The target is 2-amino-4-hydroxy-6-hydroxymethyldihydropteridine pyrophosphokinase from Nitrobacteraceae.

Target sequence: MASVLIALGGNIGDVRDTFRRAISNICGMTQAALIARSSDYATAPVGGVPQDDYVNAVIEIETELDPHALLFTLHRIEQKFGRNRVAETRWGPRGLDLDMIAYDDVVIAKPELTLPHPRATERAFVLVPLAEIAPDREIAGMTVADWLKQVRTNDIRKLPGLN

Starting binder sequence: EEEEEEFSYFFFLLKGEYKYMTPEQVERVEEIARKLYEFMANGLLERSKDEMPPEEYEELEKEYSKLWEEFNKLLEEAEEKRR

The two are predicted to dock like this:
């Protein structure tokens, strides 16, 4: 069993419902136990592009799948929720993004998969939800809580629970 | 064909579904998985977005999406027979 941290993101449609369904699919298709699920967080869109806020969350799962089998499964789930890589811009509409942040302490440096994720420690929209569930987790030499001190978080707000 | 260690993690996911598939369906699923792995292993979609004309990138993305569509259809058909 491996501990895996996965980031979810999106800004099209009912994103929070999409996250709920995506997490169900992840656990069912990877035979994974859901260990932790952050709150959903909203980030204001870049100015000049009319669209809804980006919403982000992080989960921790336990799975027997190796990193590439899990990567394959995450891509499969993204396709089910209408990922369109051609229409994607950095700040444009997105149905569902799933990114592997870390797989235990495994280090991989391949074109298809780099672990730990090379930019997660620079992204407040990943670090804020991640710090909610795993502040003491070490990624790339520092804890999540310490990485969080190095980024601005004032444009990110915690959304209320759905119940 | 010798054992395909390089594809073992793809086939691990598929192992439980093969007995609900015809030999032809298994062959097609494995062919698609190899193609999808090649897209991922070469970083083709990530590398190509800024390195080629938009209409060529769009054709790659359509091929990738069609492969996933067929792959998922075959697995869903096997899942239905398992019930």
């Amino acid at each position: 069993m491996a501990s895996v941290l996965i980031a979810l993101g999106g800004n099209i449609g009912d994103v929070r419902d999409t996250f709920r369904r995506a997490i169900s699919n992840i656990c069912g298709m990877t035979q994974a136990a859901l260990i932790a699920r952050s709150s959903d967080y909203a980030t204001a869109p870049v100015g000049g592009v009319p669209q809804d806020d980006y919403v982000n969350a992080v989960i921790e799962i336990e799975t027997e799948l190796d990193p590439h089998a899990l990567l394959f499964t995450l891509h499969r789930i993204e396709q089910k929720f209408g990922r369109n890589r051609v229409a994607e811009t950095r700040w444009g509409p997105r149905g569902l993004d799933l990114d592997m942040i870390a797989y235990d302490d495994v280090v991989i440096a391949k074109p298809e998969l780099t672990l730990p994720h090379p930019r997660a420690t620079e992204r407040a929209f990943v670090l804020v939800p991640l710090a909610e569930i795993a502040p003491d987790r070490e990624i790339a030499g520092m804890t999540v809580a310490d990485w969080l001190k190095q980024v601005r978080t004032n444009d990110i707000r915690k959304l209320p629970g759905l119940n | 064909e010798e054992e395909e260690e390089e594809f073992s993690y793809f086939f691990f996911l598929l192992k439980g579904e093969y007995k609900y598939m015809t030999p032809e369906q298994v062959e097609r699923v494995e062919e698609i998985a190899r193609k999808l792995y090649e897209f991922m292993a070469n970083g083709l979609l990530e590398r190509s977005k800024d390195e080629m004309p938009p209409e060529e990138y769009e054709e790659l993305e359509k091929e990738y999406s069609k492969l996933w569509e067929e792959f998922n259809k075959l697995l869903e058909e096997a899942e239905e027979k398992r019930r």

All structures and effects on binding described here are computed, not measured.

## Round 1: F10I and E76D

Together, F10I and E76D are expected to help, and they enter the parent sequence. The starting binder has no reliable pose. Now Ile10, in its first helix, packs against target Phe72, while Asp76, in its fourth, grazes target Arg76 and Lys80. The branched isoleucine may fit beside the aromatic ring better than phenylalanine does, but neither replacement is tested alone.

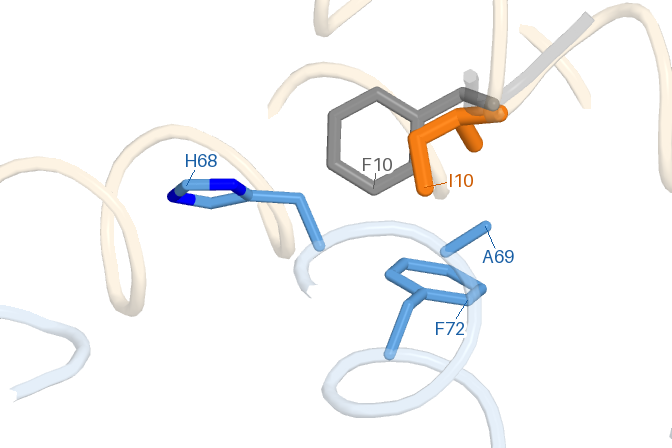
F10I near target His68, Ala69 and Phe72, with the old side chain in gray, the new one in orange and target residues in blue. Each close-up shows one of several predicted models, with close polar atoms joined by dashes; the text goes by what most predictions agree on, which may be fewer bonds.

## Round 2: M40F and Y64K

The M40F and Y64K variant underperforms in silico and is dropped. In the parent, Met40 of the second helix rests on target Phe72 and His75, and Tyr64 brushes target His75 and Gln79. The variant cannot be placed with confidence. A rigid ring may not fit where flexible methionine does, though Lys64 could also be responsible.

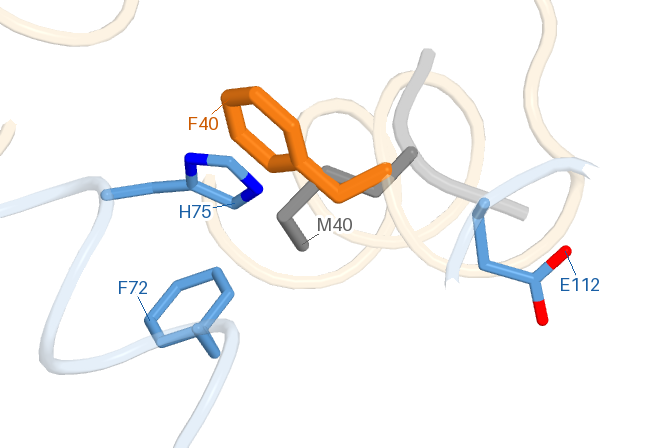
M40F with target Phe72, His75 and Glu112.

## Round 3: R47I and Y64H

R47I with Y64H leaves predicted binding about the same, so the parent stays. Ile47, in the third helix, reaches target Pro111 where arginine had no stable partner, while His64 gives up the tyrosine's light contacts. The pose shifts: binder Glu17 forms a salt bridge with target Arg76, but binder Asn72 and Leu75 let go of that residue. Gains and losses seem to cancel.

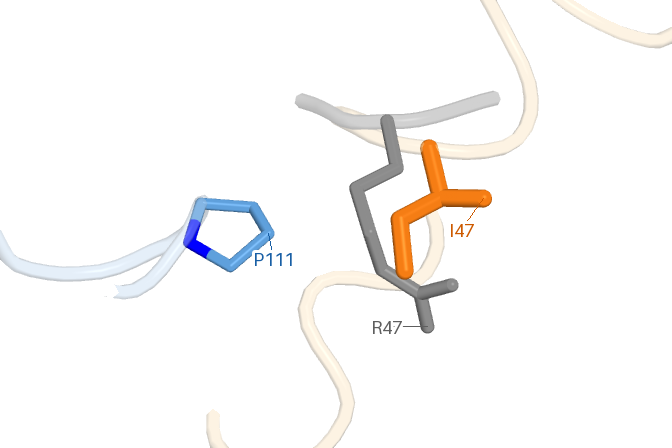
R47I beside target Pro111, with the old binder laid onto the new pose.

## Round 4: L75F

L75F makes no appreciable predicted difference and is not kept. Leucine and phenylalanine both lie against target Arg76, suggesting that either nonpolar side chain can cover it. A few contacts form elsewhere, but binder Leu36 leaves target Phe72.

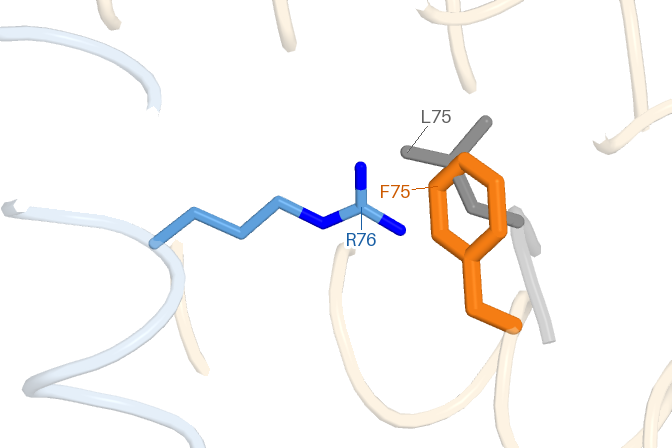
L75F beside target Arg76.

## Round 5: A41I

A41I brings a predicted gain and joins the parent sequence. Ala41, in the second helix, only skims target Pro111 and Glu112, whereas isoleucine packs against target His68. Neighboring binder Met40 also settles onto target His68 and Leu71, so the larger nonpolar side chain may help seat this helix.

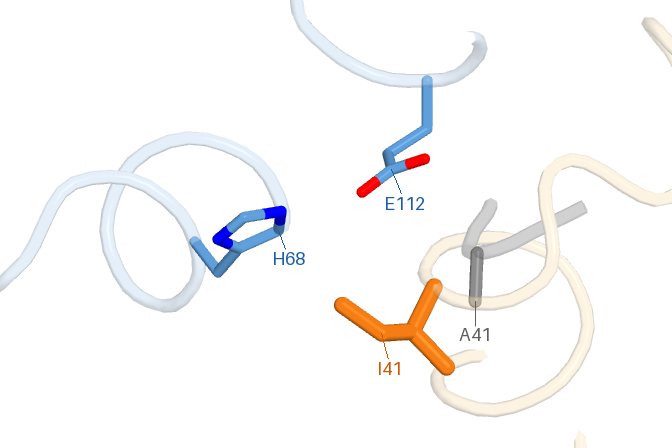
A41I with target His68 and Glu112.

## Round 6: I41H

With I41H, the design is predicted to bind worse, and isoleucine stays. Histidine makes only glancing contact with target Lys110 and Glu112, and binder residues 40 and 41 both lose target His68. Size alone is apparently insufficient, as the polar ring fails to reproduce isoleucine's packing.

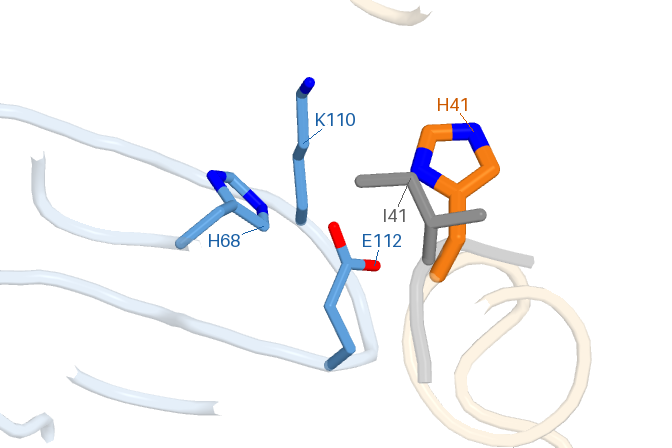
I41H with target His68, Lys110 and Glu112.

## Round 7: N72R

N72R causes a large predicted loss and is discarded. Binder Asn72, in the fourth helix, hydrogen-bonds to target Arg76 and packs against Lys80. With arginine, no dependable pose emerges. Placing a long, positive side chain beside two positive target residues probably causes repulsion.

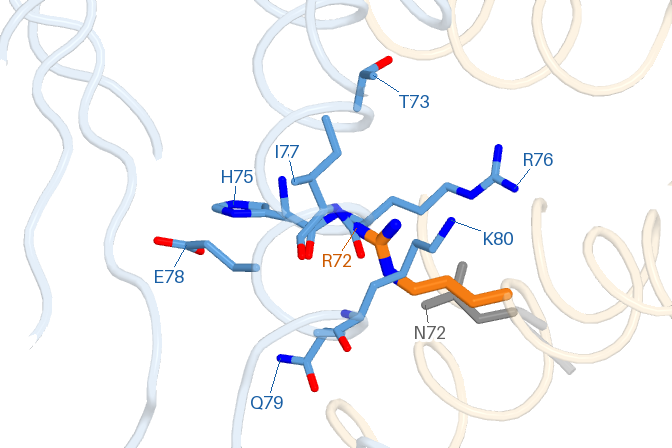
N72R laid onto the earlier design's pose, near target residues including Arg76, Gln79 and Lys80.

## Round 8: W68Y

W68Y is expected to hurt badly, so the parent is unchanged. Binder Trp68 spreads across Phe72, His75, Arg76 and Gln79 on a target helix, and the tyrosine variant has no convincing pose. Tyrosine is also aromatic, but its single ring likely cannot cover the same surface.

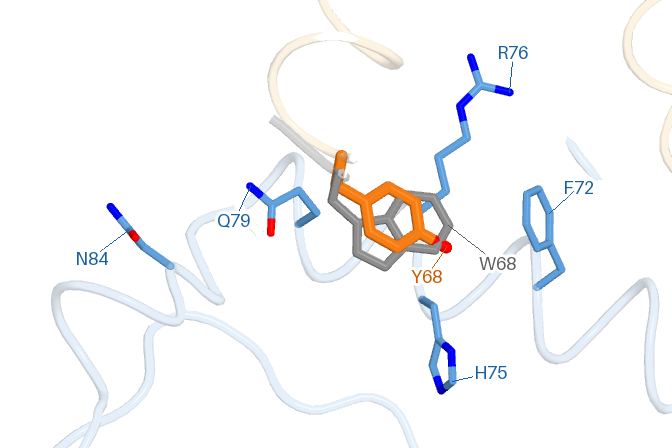
W68Y with target Phe72, His75, Arg76, Gln79 and Asn84.

## Round 9: G43A

G43A outperforms the parent in silico and is carried forward. Gly43, in the loop after the second helix, sits at the edge of contact with target Pro111 and Glu112, and alanine packs against both. Its methyl group plausibly fills a small gap and may also steady the loop.

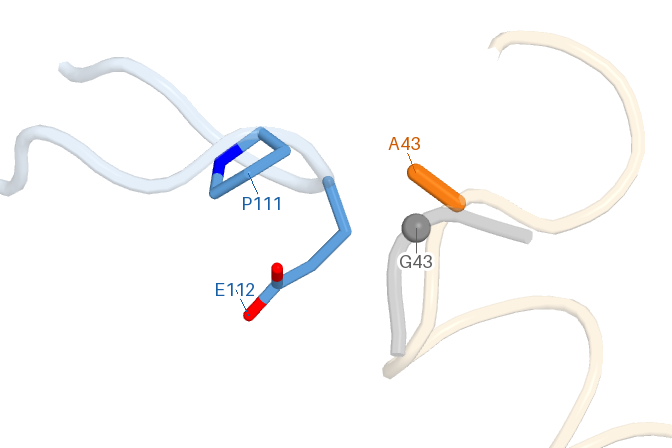
G43A beside target Pro111 and Glu112.

## Round 10: E6N and E17Y

Predicted binding holds level with E6N and E17Y, and neither is adopted. Both glutamates sit in the first helix without lasting target contacts. Asn6 now packs against target His68, and Tyr17 brushes target Arg76. These additions may be offset as binder Ala43 leaves target Glu112 and binder Asn72 leaves target Lys80.

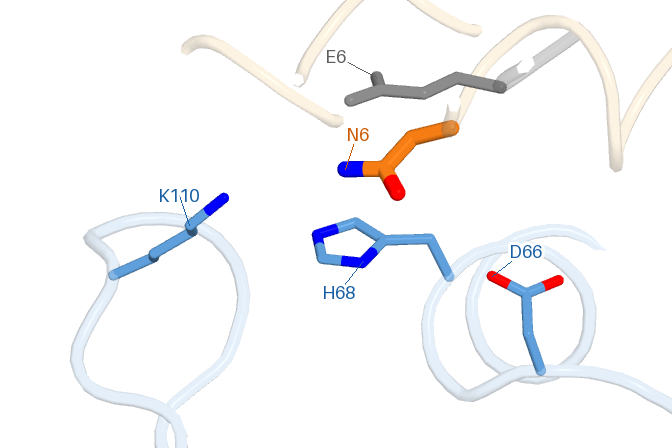
E6N with target Asp66, His68 and Lys110.

## Round 11: E17Y

E17Y alone is also neutral in silico, leaving the parent as it is. The tyrosine again just reaches target Arg76, a contact apparently too light to matter.

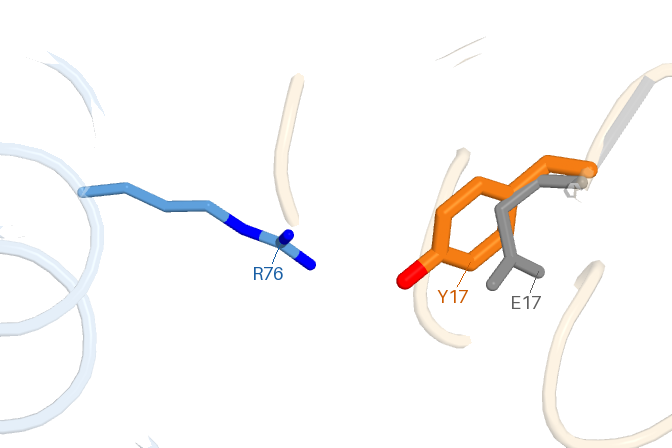
E17Y beside target Arg76.

## Round 12: Y9N, N42S, S65N and N72I

The combination of Y9N, N42S, S65N and N72I is predicted to bind better and becomes the parent sequence. Binder position 9 exchanges packing on target Leu65 and Ala69 for a hydrogen bond to Asp66. Position 72 trades its hydrogen bond to target Arg76 and contact with Lys80 for packing on Gln79, while binder Glu17 forms a salt bridge with Arg76. Positions 42 and 65 have no stable partners before or after. The changes at 9 and 72 are thus the likelier contributors, though neither is isolated.

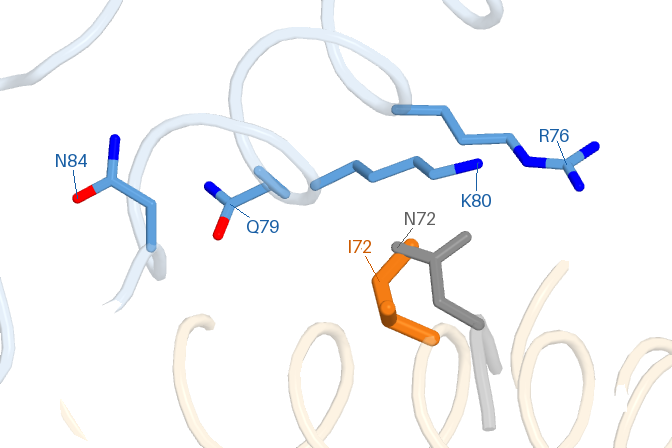
N72I with target Arg76, Gln79, Lys80 and Asn84.

## Round 13: L13F and M40V

A steep predicted loss follows L13F and M40V, and both are rejected. Phe13 keeps the leucine's contact with target Leu65 and adds Gln31. Val40 retains target Leu71 and His75 but misses His68 and Phe72, which methionine reaches. The shortened side chain is the more obvious suspect, although the bulkier Phe13 may contribute.

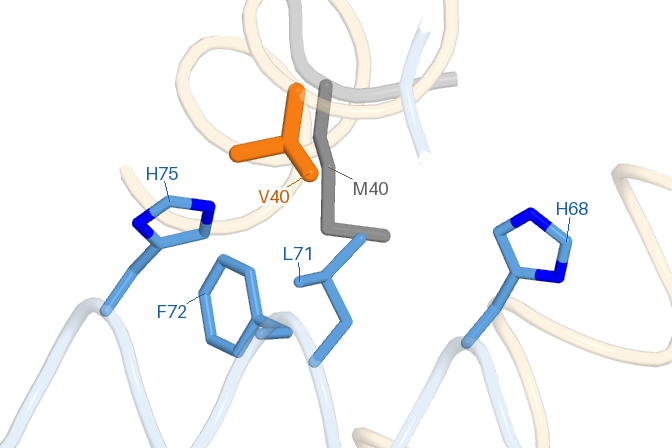
M40V with target His68, Leu71, Phe72 and His75.

## Round 14: E6N

E6N neither helps nor hurts in silico and is set aside. In this parent, Glu6 packs against and hydrogen-bonds to target His68, but lies near the like-charged target Asp66. Asparagine removes that repulsion along with the hydrogen bond, and binder Ile41 loses target His68 and Glu112. The trade appears even.

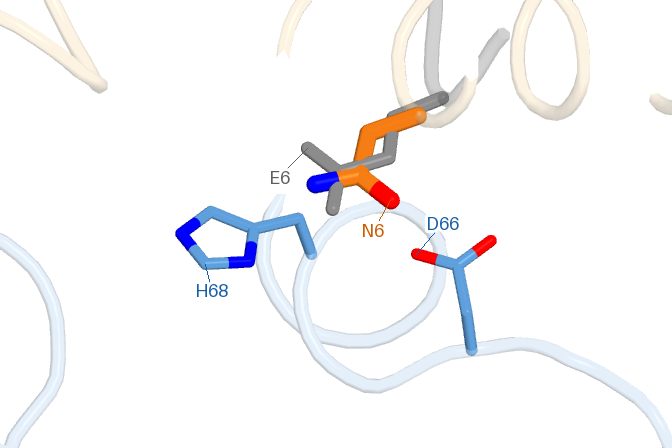
E6N with target Asp66 and His68.

## Round 15: L36M, M40L, E69D and L75H

Combining L36M, M40L, E69D and L75H underperforms by a wide margin, and the parent stands. The original Leu36 and Met40 both pack on target Phe72, Glu69 lies against target Arg83, and Leu75 grazes target Arg76. The variant has no trustworthy pose. Reshaping two side chains around target Phe72 may be costly, but the blame cannot be divided.

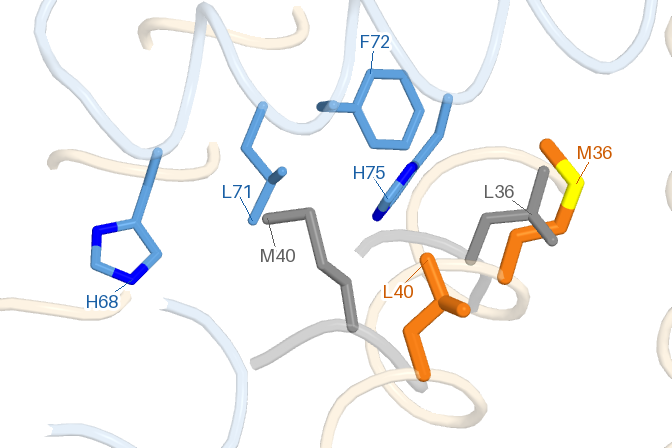
M40L and L36M laid onto the earlier design's pose, with target His68, Leu71, Phe72 and His75.

## Round 16: I72R

I72R is expected to hurt and is not retained. Isoleucine's packing on target Gln79 gives way to a faint contact with Lys80. Arginine has now fared worse here than both asparagine and isoleucine, consistent with repulsion from this positive stretch of the target.

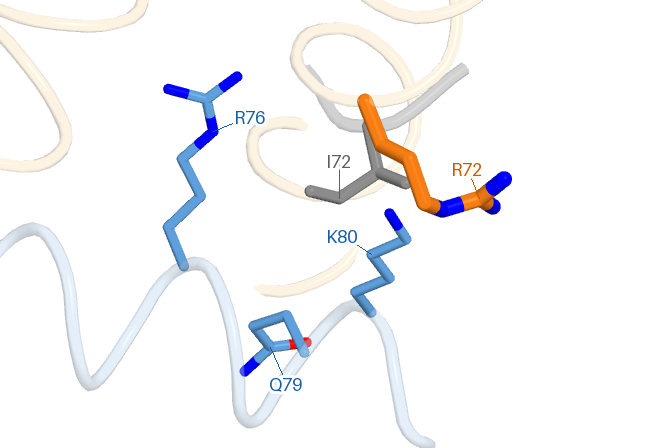
I72R with target Arg76, Gln79 and Lys80.

## Round 17: E17Y and K66E

Pairing E17Y with K66E yields a predicted gain, and both pass into the parent sequence. Tyr17 hydrogen-bonds to target Arg76 in place of glutamate's salt bridge. Glu66 packs on target Trp91, where lysine had no steady partner. Binder Glu2 and Glu61 gain salt bridges to target Lys110 and Arg83, respectively, while binder Ile41 loses its packing. Reversing the charge at 66 may ease the approach to the arginine-rich target loop. However, E17Y was neutral only in an earlier parent, so K66E cannot take sole credit.

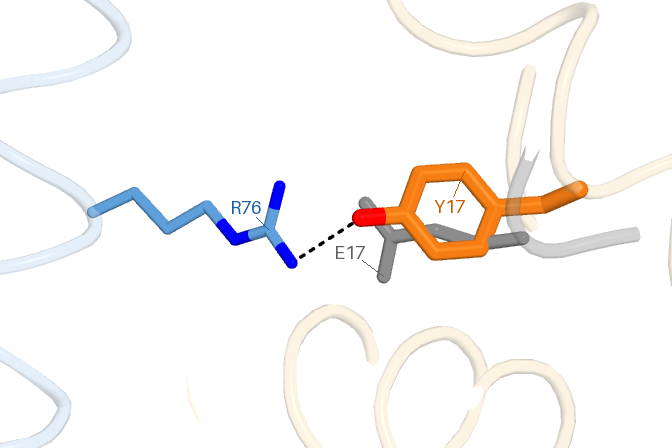
E17Y beside target Arg76.

## Round 18: L13A, L36I, Y64L and D76M

With L13A, L36I, Y64L and D76M, the design is predicted to bind far worse, so none is kept. In the parent, Leu13 packs on target Leu65, Leu36 on Phe72, and Tyr64 lightly on Gln79, while Asp76 forms a salt bridge with target Lys80. The variant cannot be reliably positioned. Trimming nonpolar side chains and removing a complementary charge could both contribute.

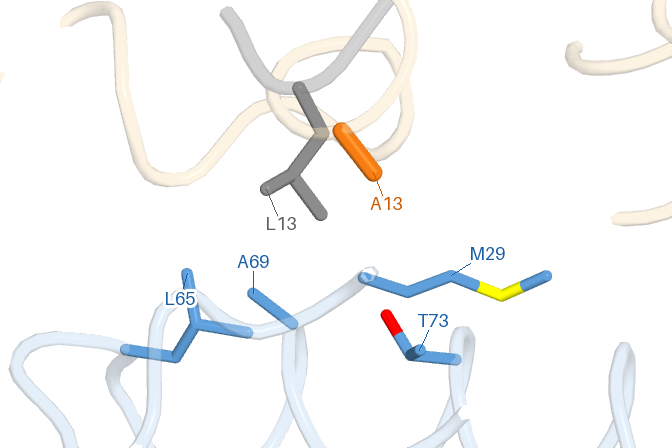
L13A laid onto the earlier design's pose, with target Met29, Leu65, Ala69 and Thr73.

## The final design

The best design is the one from round 17, predicted to bind far better than the start through a confidently modelled interface. It carries Y9N, F10I, E17Y, A41I, N42S, G43A, S65N, K66E, N72I and E76D.

Final binder sequence: EEEEEEFSNIFFLLKGYYKYMTPEQVERVEEIARKLYEFMISALLERSKDEMPPEEYEELEKEYNELWEEFIKLLDEAEEKRR

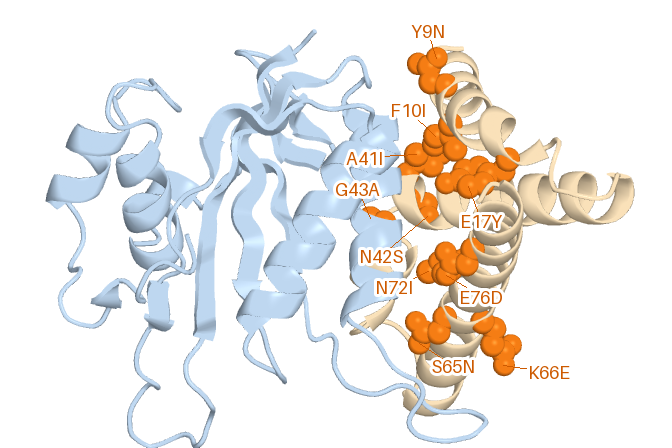
The final complex, with the target in pale blue, the binder in pale orange and side chains that differ from the start as orange spheres.

The predictions favor a nonpolar core around target Phe72, formed by binder Ile10, Leu36, Met40, Trp68 and Phe71, with Leu13 nearby on target Leu65. The broad ring of Trp68 has the clearest support. Long, flexible Met40 also looks worth keeping, since every variant that replaces it underperforms, though always with other changes. At the edges, the models prefer alanine at 43 against target Pro111, and isoleucine at 41, even though its contacts fade in the final pose.

Around this core, the predictions favor acidic binder residues facing the target's positive ones: Glu2 with Lys110, Glu61 with Arg83, Glu69 with Arg85, and Asp76 with Lys80. Binder Glu6, Asn9 and Tyr17 supply hydrogen bonds to target His68, Asp66 and Arg76, respectively, and binder Lys62, Asn65 and Glu66 lie against target Trp91. Binder position 72 suits an uncharged side chain such as isoleucine. The choices the predictions most clearly disfavor are arginine at 72, tyrosine at 68 and histidine at 41.